Side-chain changes in a minibinder against an XRE family transcriptional regulator

The target was a bacterial transcriptional regulator of the XRE family.

Target sequence: MGDLPGKGHDDERQGKIPARPMRNRLKVLRAERDWSQQDLADRLEVSRQSVNAIETGKYDPSLPLAFRIADLFDMAIEEIFLRGE

Starting minibinder: MSKKEKEEVLKKLRSLDYDNITPSQVASFLESILDSGVISPEELKNFLKKFAKSPQTKRIAKYILRLIKKYEKRKKKQ

Predicted structure:
Amino acid sequence: MGDLPGKGHDDERQGKIPARPMRNRLKVLRAERDWSQQDLADRLEVSRQSVNAIETGKYDPSLPLAFRIADLFDMAIEEIFLRGE
Amino acid sequence: MSKKEKEEVLKKLRSLDYDNITPSQVASFLESILDSGVISPEELKNFLKKFAKSPQTKRIAKYILRLIKKYEKRKKKQ
Repeated sequence: MGDLPGKGHDDERQGKIPARPMRNRLKVLRAERDWSQQDLADRLEVSRQSVNAIETGKYDPSLPLAFRIADLFDMAIEEIFLRGE
Repeated sequence: MSKKEKEEVLKKLRSLDYDNITPSQVASFLESILDSGVISPEELKNFLKKFAKSPQTKRIAKYILRLIKKYEKRKKKQ
């Protein structure tokens, strides 16, 4: 049985770690390959809604997903997900 | 005292939930501990050698190492 987010112990979020806003190059990178959001979602095995949320900055990917994105584009995470100053 | 603070930082780094943490959160945590001066970049690099025991932790360690090197370059420019 997989864990359900937010069930029982919601106060243990890792959101306590301060984080700076991130920009990302996902839209540019997929456009360079003539990929739609759905094409990228299929390759990452996530929903198109997830791709859109990540591209627009609404949702930051977990580190494992960030690694899969890095593998897909053969780039380092920090080349795709850029920390703001 | 300093040794105890260092061990607390390393304990926190080992206990992070790497399945759910974001790259921004990892980077912010590392920047905070390096800015504090409790642990040096070299000491943190040595910790990563011990930390990187599985394919997954080796990959995480490589990412953190690149973050440490970027931090060092920024500090040299300042």

Every structure and outcome here reflects a computed view of the interface, not a laboratory measurement.

1. In terms of predicted binding, Ser28Leu was a step backward from the starting design, which remained the current lead. Serine, in binder helix 2, only grazed target Arg83, and leucine did no more. The larger hydrophobic side chain found no new packing, but the contacts did not explain the loss.

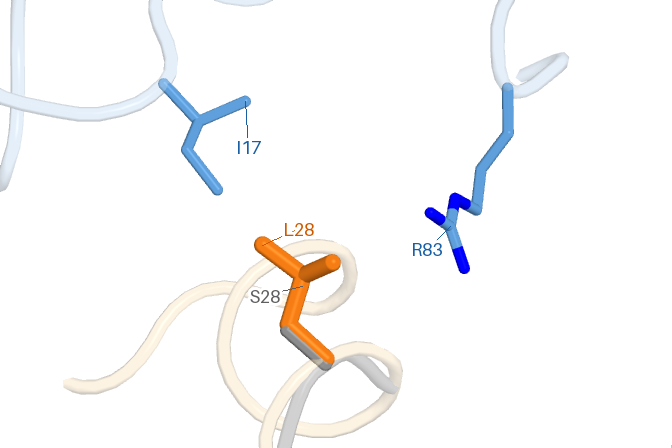
Ser28Leu near target Ile17 and Arg83, with the old binder laid onto the new pose, the old side chain gray, the new one orange and target residues blue. Only one of the repeated predictions is pictured each time, with dashes for its possible hydrogen bonds; the text goes by what most predictions agree on, which may be fewer bonds.

2. Thr22Phe was expected to weaken binding severely. Threonine, in the binder loop before helix 2, rested against target Asp60, while phenylalanine spread across Asp60, Pro61 and Ser62. It touched more of the target, but a bulky ring was probably a poor match for this largely polar loop.

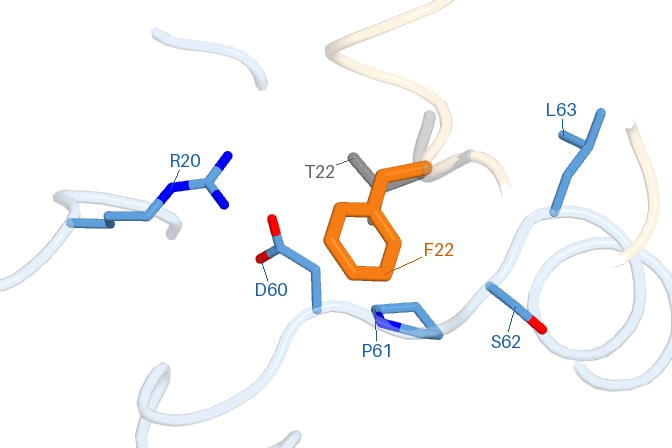
Thr22Phe beside target Asp60, Pro61 and Ser62.

3. After Ala27Gly, the predicted affinity was about the same, and the change was not kept. Alanine in binder helix 2 lay against target Arg83, whereas glycine made no lasting contact. That small patch of packing apparently contributed little.

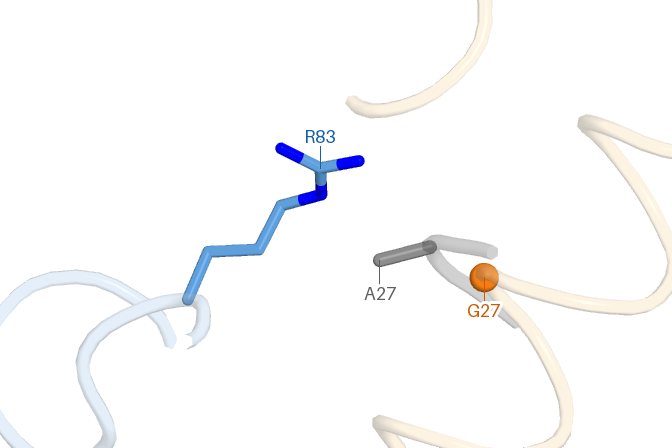
Ala27Gly beside target Arg83.

4. The binder was changed by Pro23Val and Gln56Trp. Predicted binding improved, and this became the current lead. Proline in helix 2 had touched target Leu63, Ala66 and Ile77; valine sat against Met22, Leu63 and Phe81 and made a backbone hydrogen bond with Pro61, plausibly using the amide hydrogen that proline lacks. In helix 4, where glutamine had made no stable contact, tryptophan covered target Pro64 and Phe67, a nonpolar surface suited to a broad ring. Binder Thr22 and Ser24 also gained hydrogen bonds to target Asp60, while binder Ala27 and Ile60 lost their packing against target Arg83 and Phe67, respectively. Neither change could be credited alone.

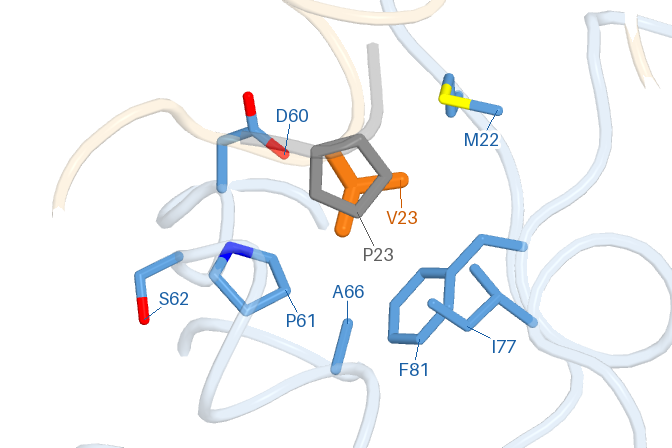
Pro23Val among target Met22, Pro61, Ala66, Ile77 and Phe81.

5. For modelled binding, Lys70Gln was an improvement over the current lead and was carried forward. Both side chains, in binder helix 4, leaned on target Glu78, but binder Tyr63 now reached that glutamate too. Lysine had formed no salt bridge there, so its charge may have been dispensable, with glutamine letting the helix settle more snugly.

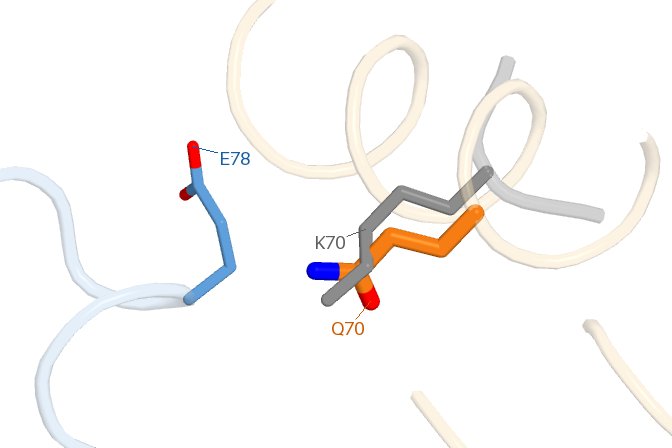
Lys70Gln beside target Glu78.

6. Gln25Met with Ile60Ala was expected to reduce binding sharply. Glutamine in binder helix 2 had rested on target Ile17; methionine only brushed Gln14 and Asp60, and binder Ser28 came away from target Ala19. In helix 4, isoleucine and alanine alike skimmed target Leu63 and Phe67. Losing a polar amide or removing bulk that supported the fold could each have hurt, and the trial did not separate them.

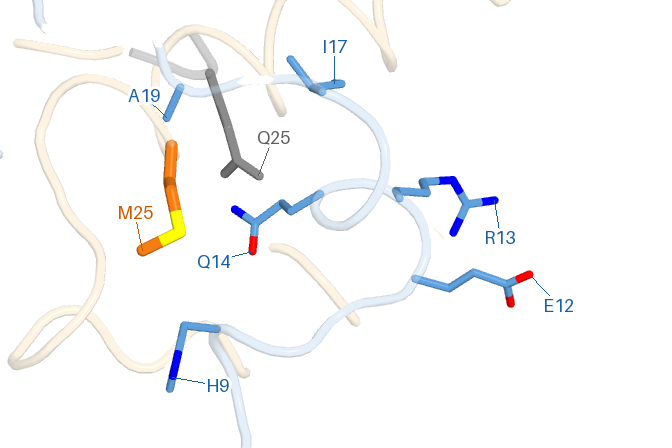
Gln25Met near target Gln14, Ile17 and Ala19.

7. After Ser32His, the computed affinity was essentially unchanged, and the current lead stood. Neither residue at this helix 2 position engaged the target. Binder Gln25 lost its packing against target Ile17, which suggested that this contact was not essential.

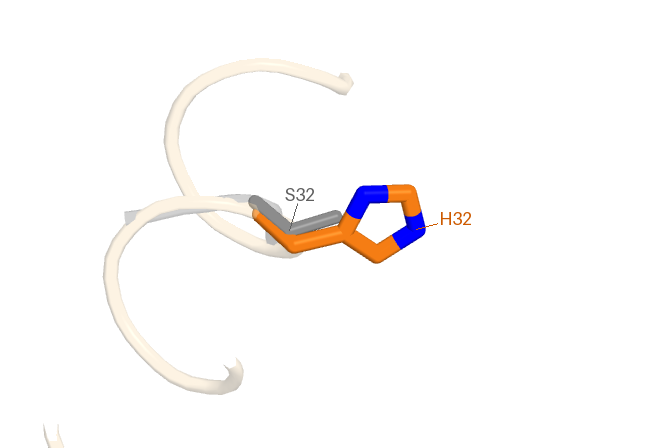
Ser32His, with no target residue close enough to draw.

8. The binder received Lys12Leu and Leu30Val, with no net effect on predicted binding, and neither was kept. These positions, in helices 1 and 2, had no persistent target contact before or after. Binder Val23 picked up packing against target Ala66, to no evident benefit.

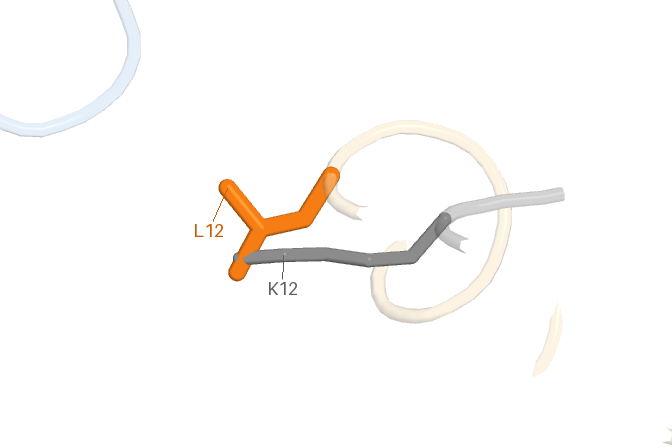
Lys12Leu, with no target residue within drawing range.

9. In terms of predicted binding, Asp19Ala with Arg74Leu fell behind the current lead. The binder's loop aspartate had grazed target Pro64, and alanine was similarly peripheral at Ser62 and Pro64. Arg74 in helix 4 had packed against target Arg83 despite their like charges, whereas leucine hardly reached it. Arginines can stack, so the packing may have outweighed the repulsion, although losing the aspartate could also have mattered.

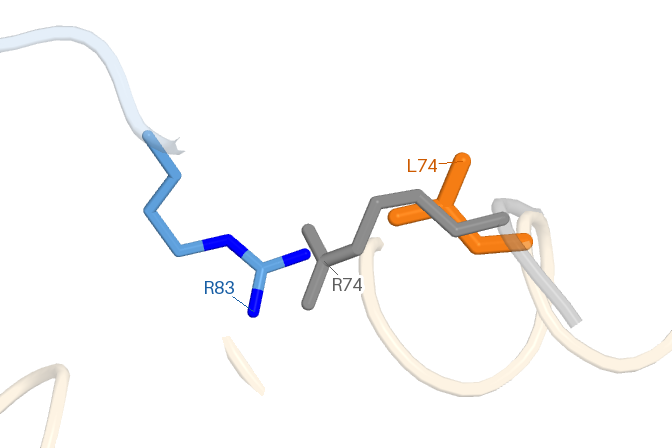
Arg74Leu beside target Arg83.

10. Tyr18Leu with Gln25Arg was expected to weaken binding. In the binder loop, leucine kept tyrosine's faint contact with target Leu63 and Pro64. Arginine exchanged glutamine's packing against target Ile17 for a hydrogen bond to that residue's backbone and contact with Ala19. These looked like reasonable interactions, so the contacts neither explained the loss nor assigned it to one change.

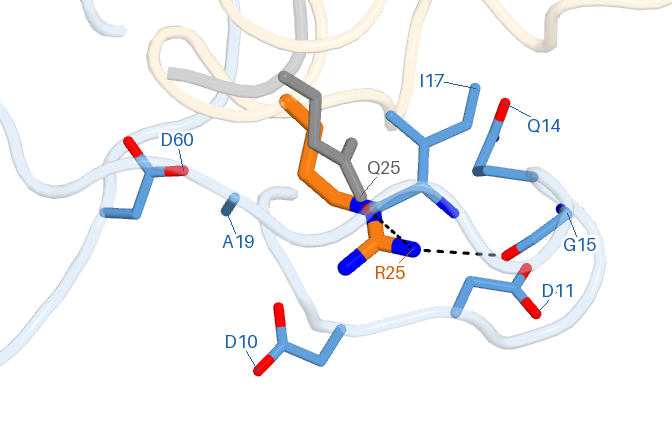
Gln25Arg near target Gln14, Ile17 and Ala19.

11. After Trp56Thr and Arg59Ile, both in binder helix 4, the predicted affinity was lower. Threonine lost tryptophan's hold on target Pro64 and Phe67. Isoleucine still met Phe67 but could not replace arginine's salt bridge to target Asp71. Either loss could have been responsible, and renewed packing of binder Ile60 against Phe67 did not compensate.

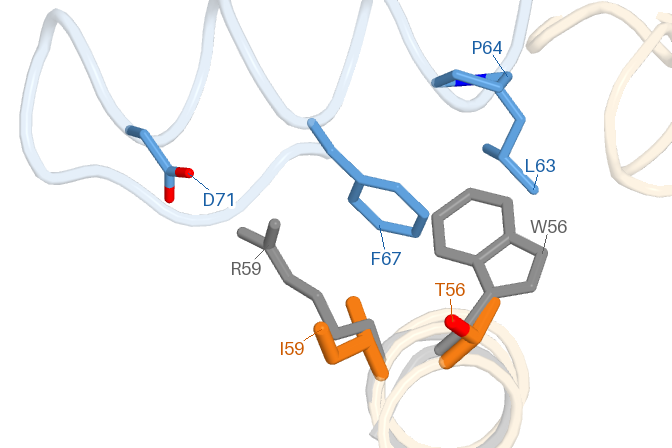
Trp56Thr and Arg59Ile facing target Leu63, Pro64, Phe67 and Asp71.

12. The binder was changed by Leu16Asp and Trp56Met, and modelled binding was impaired. Aspartate in the loop gave up leucine's slight contact with target Ile17, while methionine kept target Phe67 but missed Pro64. Binder Val26 replaced Val23 against target Leu63, and binder Ser28 left target Ala19. A flexible chain probably covered less than the tryptophan ring had, though the new charge may have contributed.

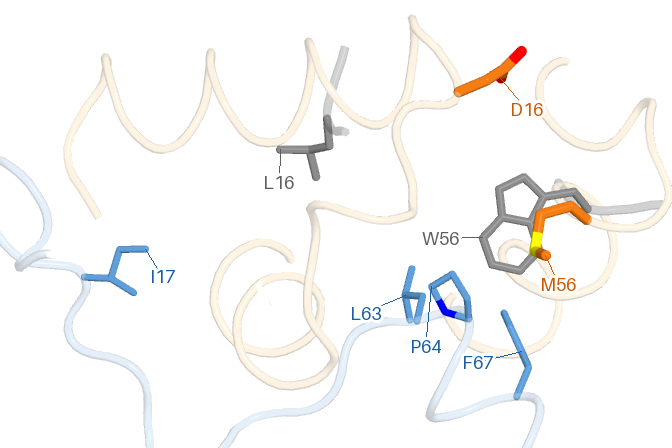
Trp56Met and Leu16Asp with target Ile17, Leu63, Pro64 and Phe67.

13. For predicted binding, Asn20Ser was neither a gain nor a loss, so asparagine stayed. It had lightly touched target Ser62, and serine brushed Ser62 and Lys7. Either small polar residue seemed adequate at this marginal position in the binder loop.

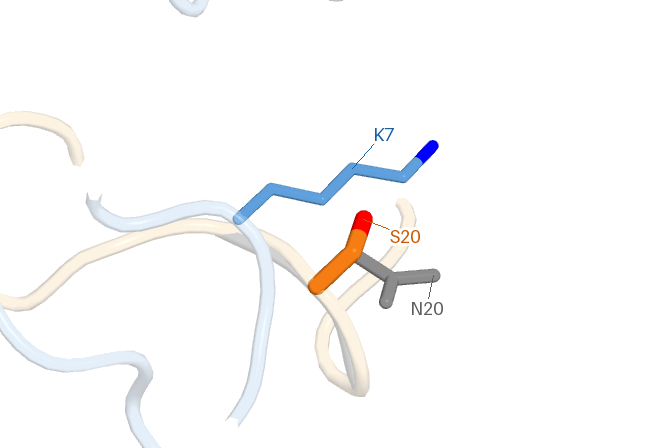
Asn20Ser near target Lys7.

14. Phe29Thr was expected to leave binding much as it was, and was not adopted. The ring in binder helix 2 had only skimmed target Ile17, and threonine made no sustained contact. Binder Gln25 also slipped off Ile17, again without apparent cost.

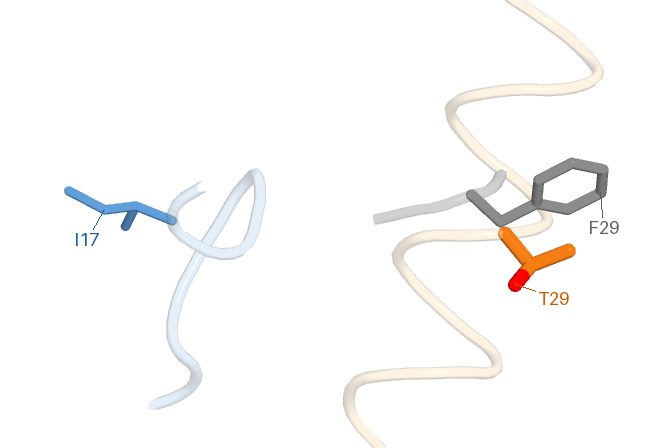
Phe29Thr near target Ile17.

15. After Ile21Tyr and Trp56Tyr, the computed affinity was far lower. In the binder loop, Tyr21 kept the backbone hydrogen bond with target Leu63 but lost isoleucine's packing against it. Tyr56 reached target Phe67 but, unlike tryptophan, not Pro64. Binder Tyr18 and Asp19 gained packing against target Leu63 and Pro64, while binder Ala27 and Tyr63 left target Met22 and Glu78, respectively. The rearrangement suggested a poorer fit, to which either tyrosine could have contributed.

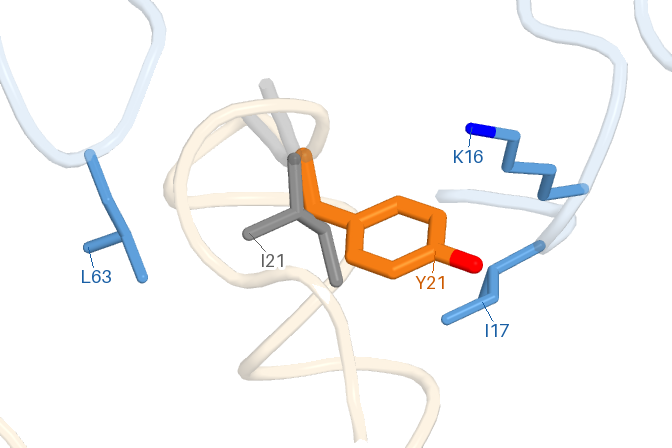
Ile21Tyr with target Lys16, Ile17 and Leu63.

16. The binder received Tyr18His, and a large fall in predicted binding followed. The loop tyrosine had made only glancing contact with target Leu63 and Pro64, and histidine made none that lasted. Binder Val26 again took the place of Val23 against Leu63. These differences hardly accounted for so large an effect; perhaps tyrosine helped hold the loop in shape.

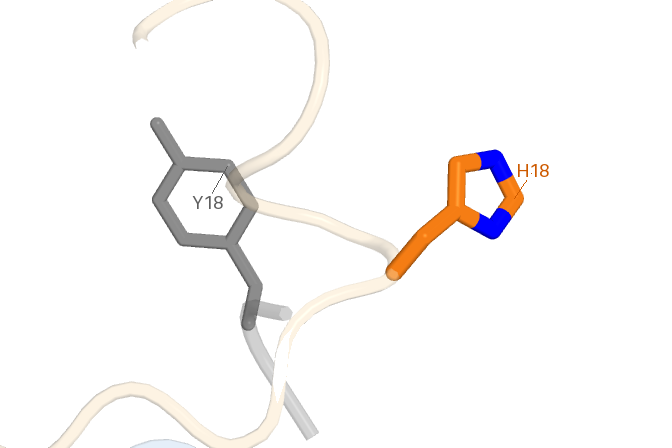
Tyr18His, with the old binder laid onto the new pose and no target residue near enough to draw.

17. In terms of modelled binding, Gln25Asp was a step down from the current lead. Aspartate lost glutamine's contact with target Ile17 and found no replacement. Binder Ser24 gained packing against target Asp60, but binder Ser28 lost its hydrogen bond to the target Arg20 backbone, and binder Tyr63 left target Glu78. Since the Ile17 contact had been expendable before, these wider shifts seemed the likelier cause.

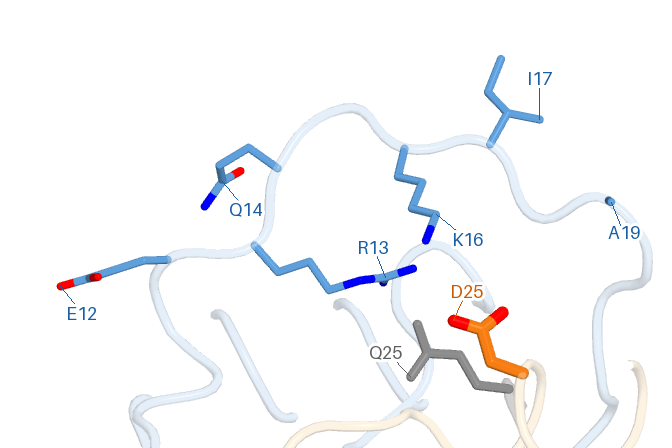
Gln25Asp near target Gln14, Lys16, Ile17 and Ala19.

18. Leu16Ala with Ile21Val was expected to leave binding about the same, and the current lead was retained. In the binder loop, alanine traded leucine's faint touch on target Ile17 for packing against Leu4. Valine preserved both the packing and the backbone hydrogen bond with target Leu63 and added Pro5, consistent with a branched aliphatic residue suiting this site. Binder Val23 and Gln25 came off target Leu63 and Ile17, respectively, possibly offsetting the new contacts.

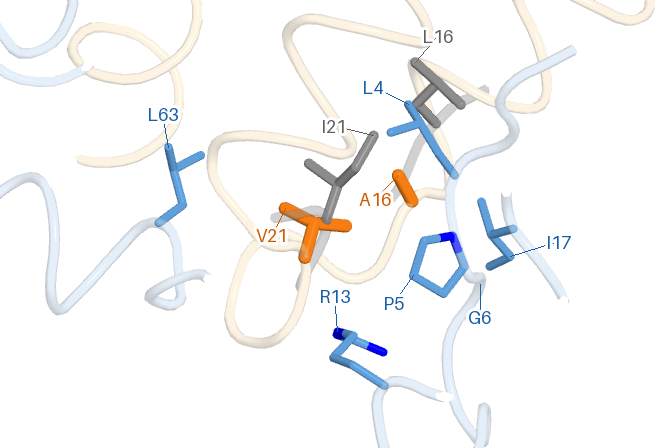
Ile21Val and Leu16Ala with target Leu4, Pro5, Ile17 and Leu63.

The best design overall came from trial 5 and carried Pro23Val, Gln56Trp and Lys70Gln. It was predicted to bind far better than the start, and its interface was modelled with confidence.

Final sequence: MSKKEKEEVLKKLRSLDYDNITVSQVASFLESILDSGVISPEELKNFLKKFAKSPWTKRIAKYILRLIKQYEKRKKKQ

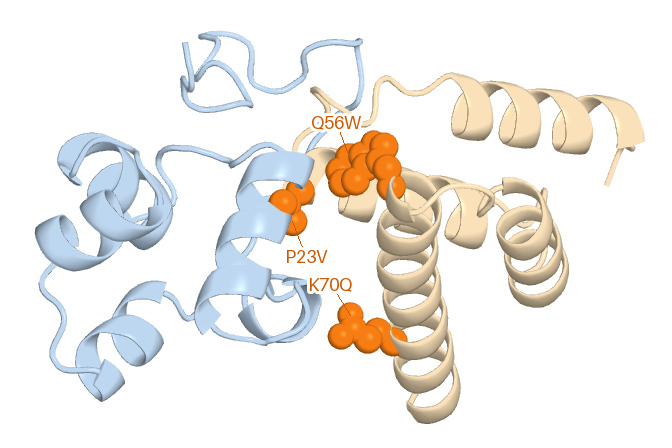
The whole final complex, with the target pale blue, the binder pale orange and the side chains that differ from the start as orange spheres.

The predictions favored a binder whose loop and second helix fitted closely against target Asp60 to Leu63. Binder positions 21 and 23 supplied backbone hydrogen bonds and hydrophobic packing, with isoleucine or probably valine suiting 21 and valine suiting 23. The small hydroxyl residues Thr22 and Ser24 bonded to target Asp60, and Ser28 to the target Arg20 backbone. On binder helix 4, the preferred arrangement had a broad Trp56 ring over target Pro64 and Phe67, an aromatic Tyr63 against target Leu63, Ile77 and Glu78, and a neutral Gln70. Binder Glu31, Arg59 and Arg66 formed salt bridges with target Arg83, Asp71 and Glu78, respectively, although none was tested alone.

The computed results argued against phenylalanine at binder position 22, histidine at 18, aspartate at 25 and leucine at 28. Every design that replaced Tyr18, Gln25 or Trp56 was predicted to bind less well, though mostly with a second change present. Changes at binder positions 12, 20, 27, 29, 30 and 32 made little difference, but Tyr18 showed that sparse target contact was no guarantee that a residue could be replaced.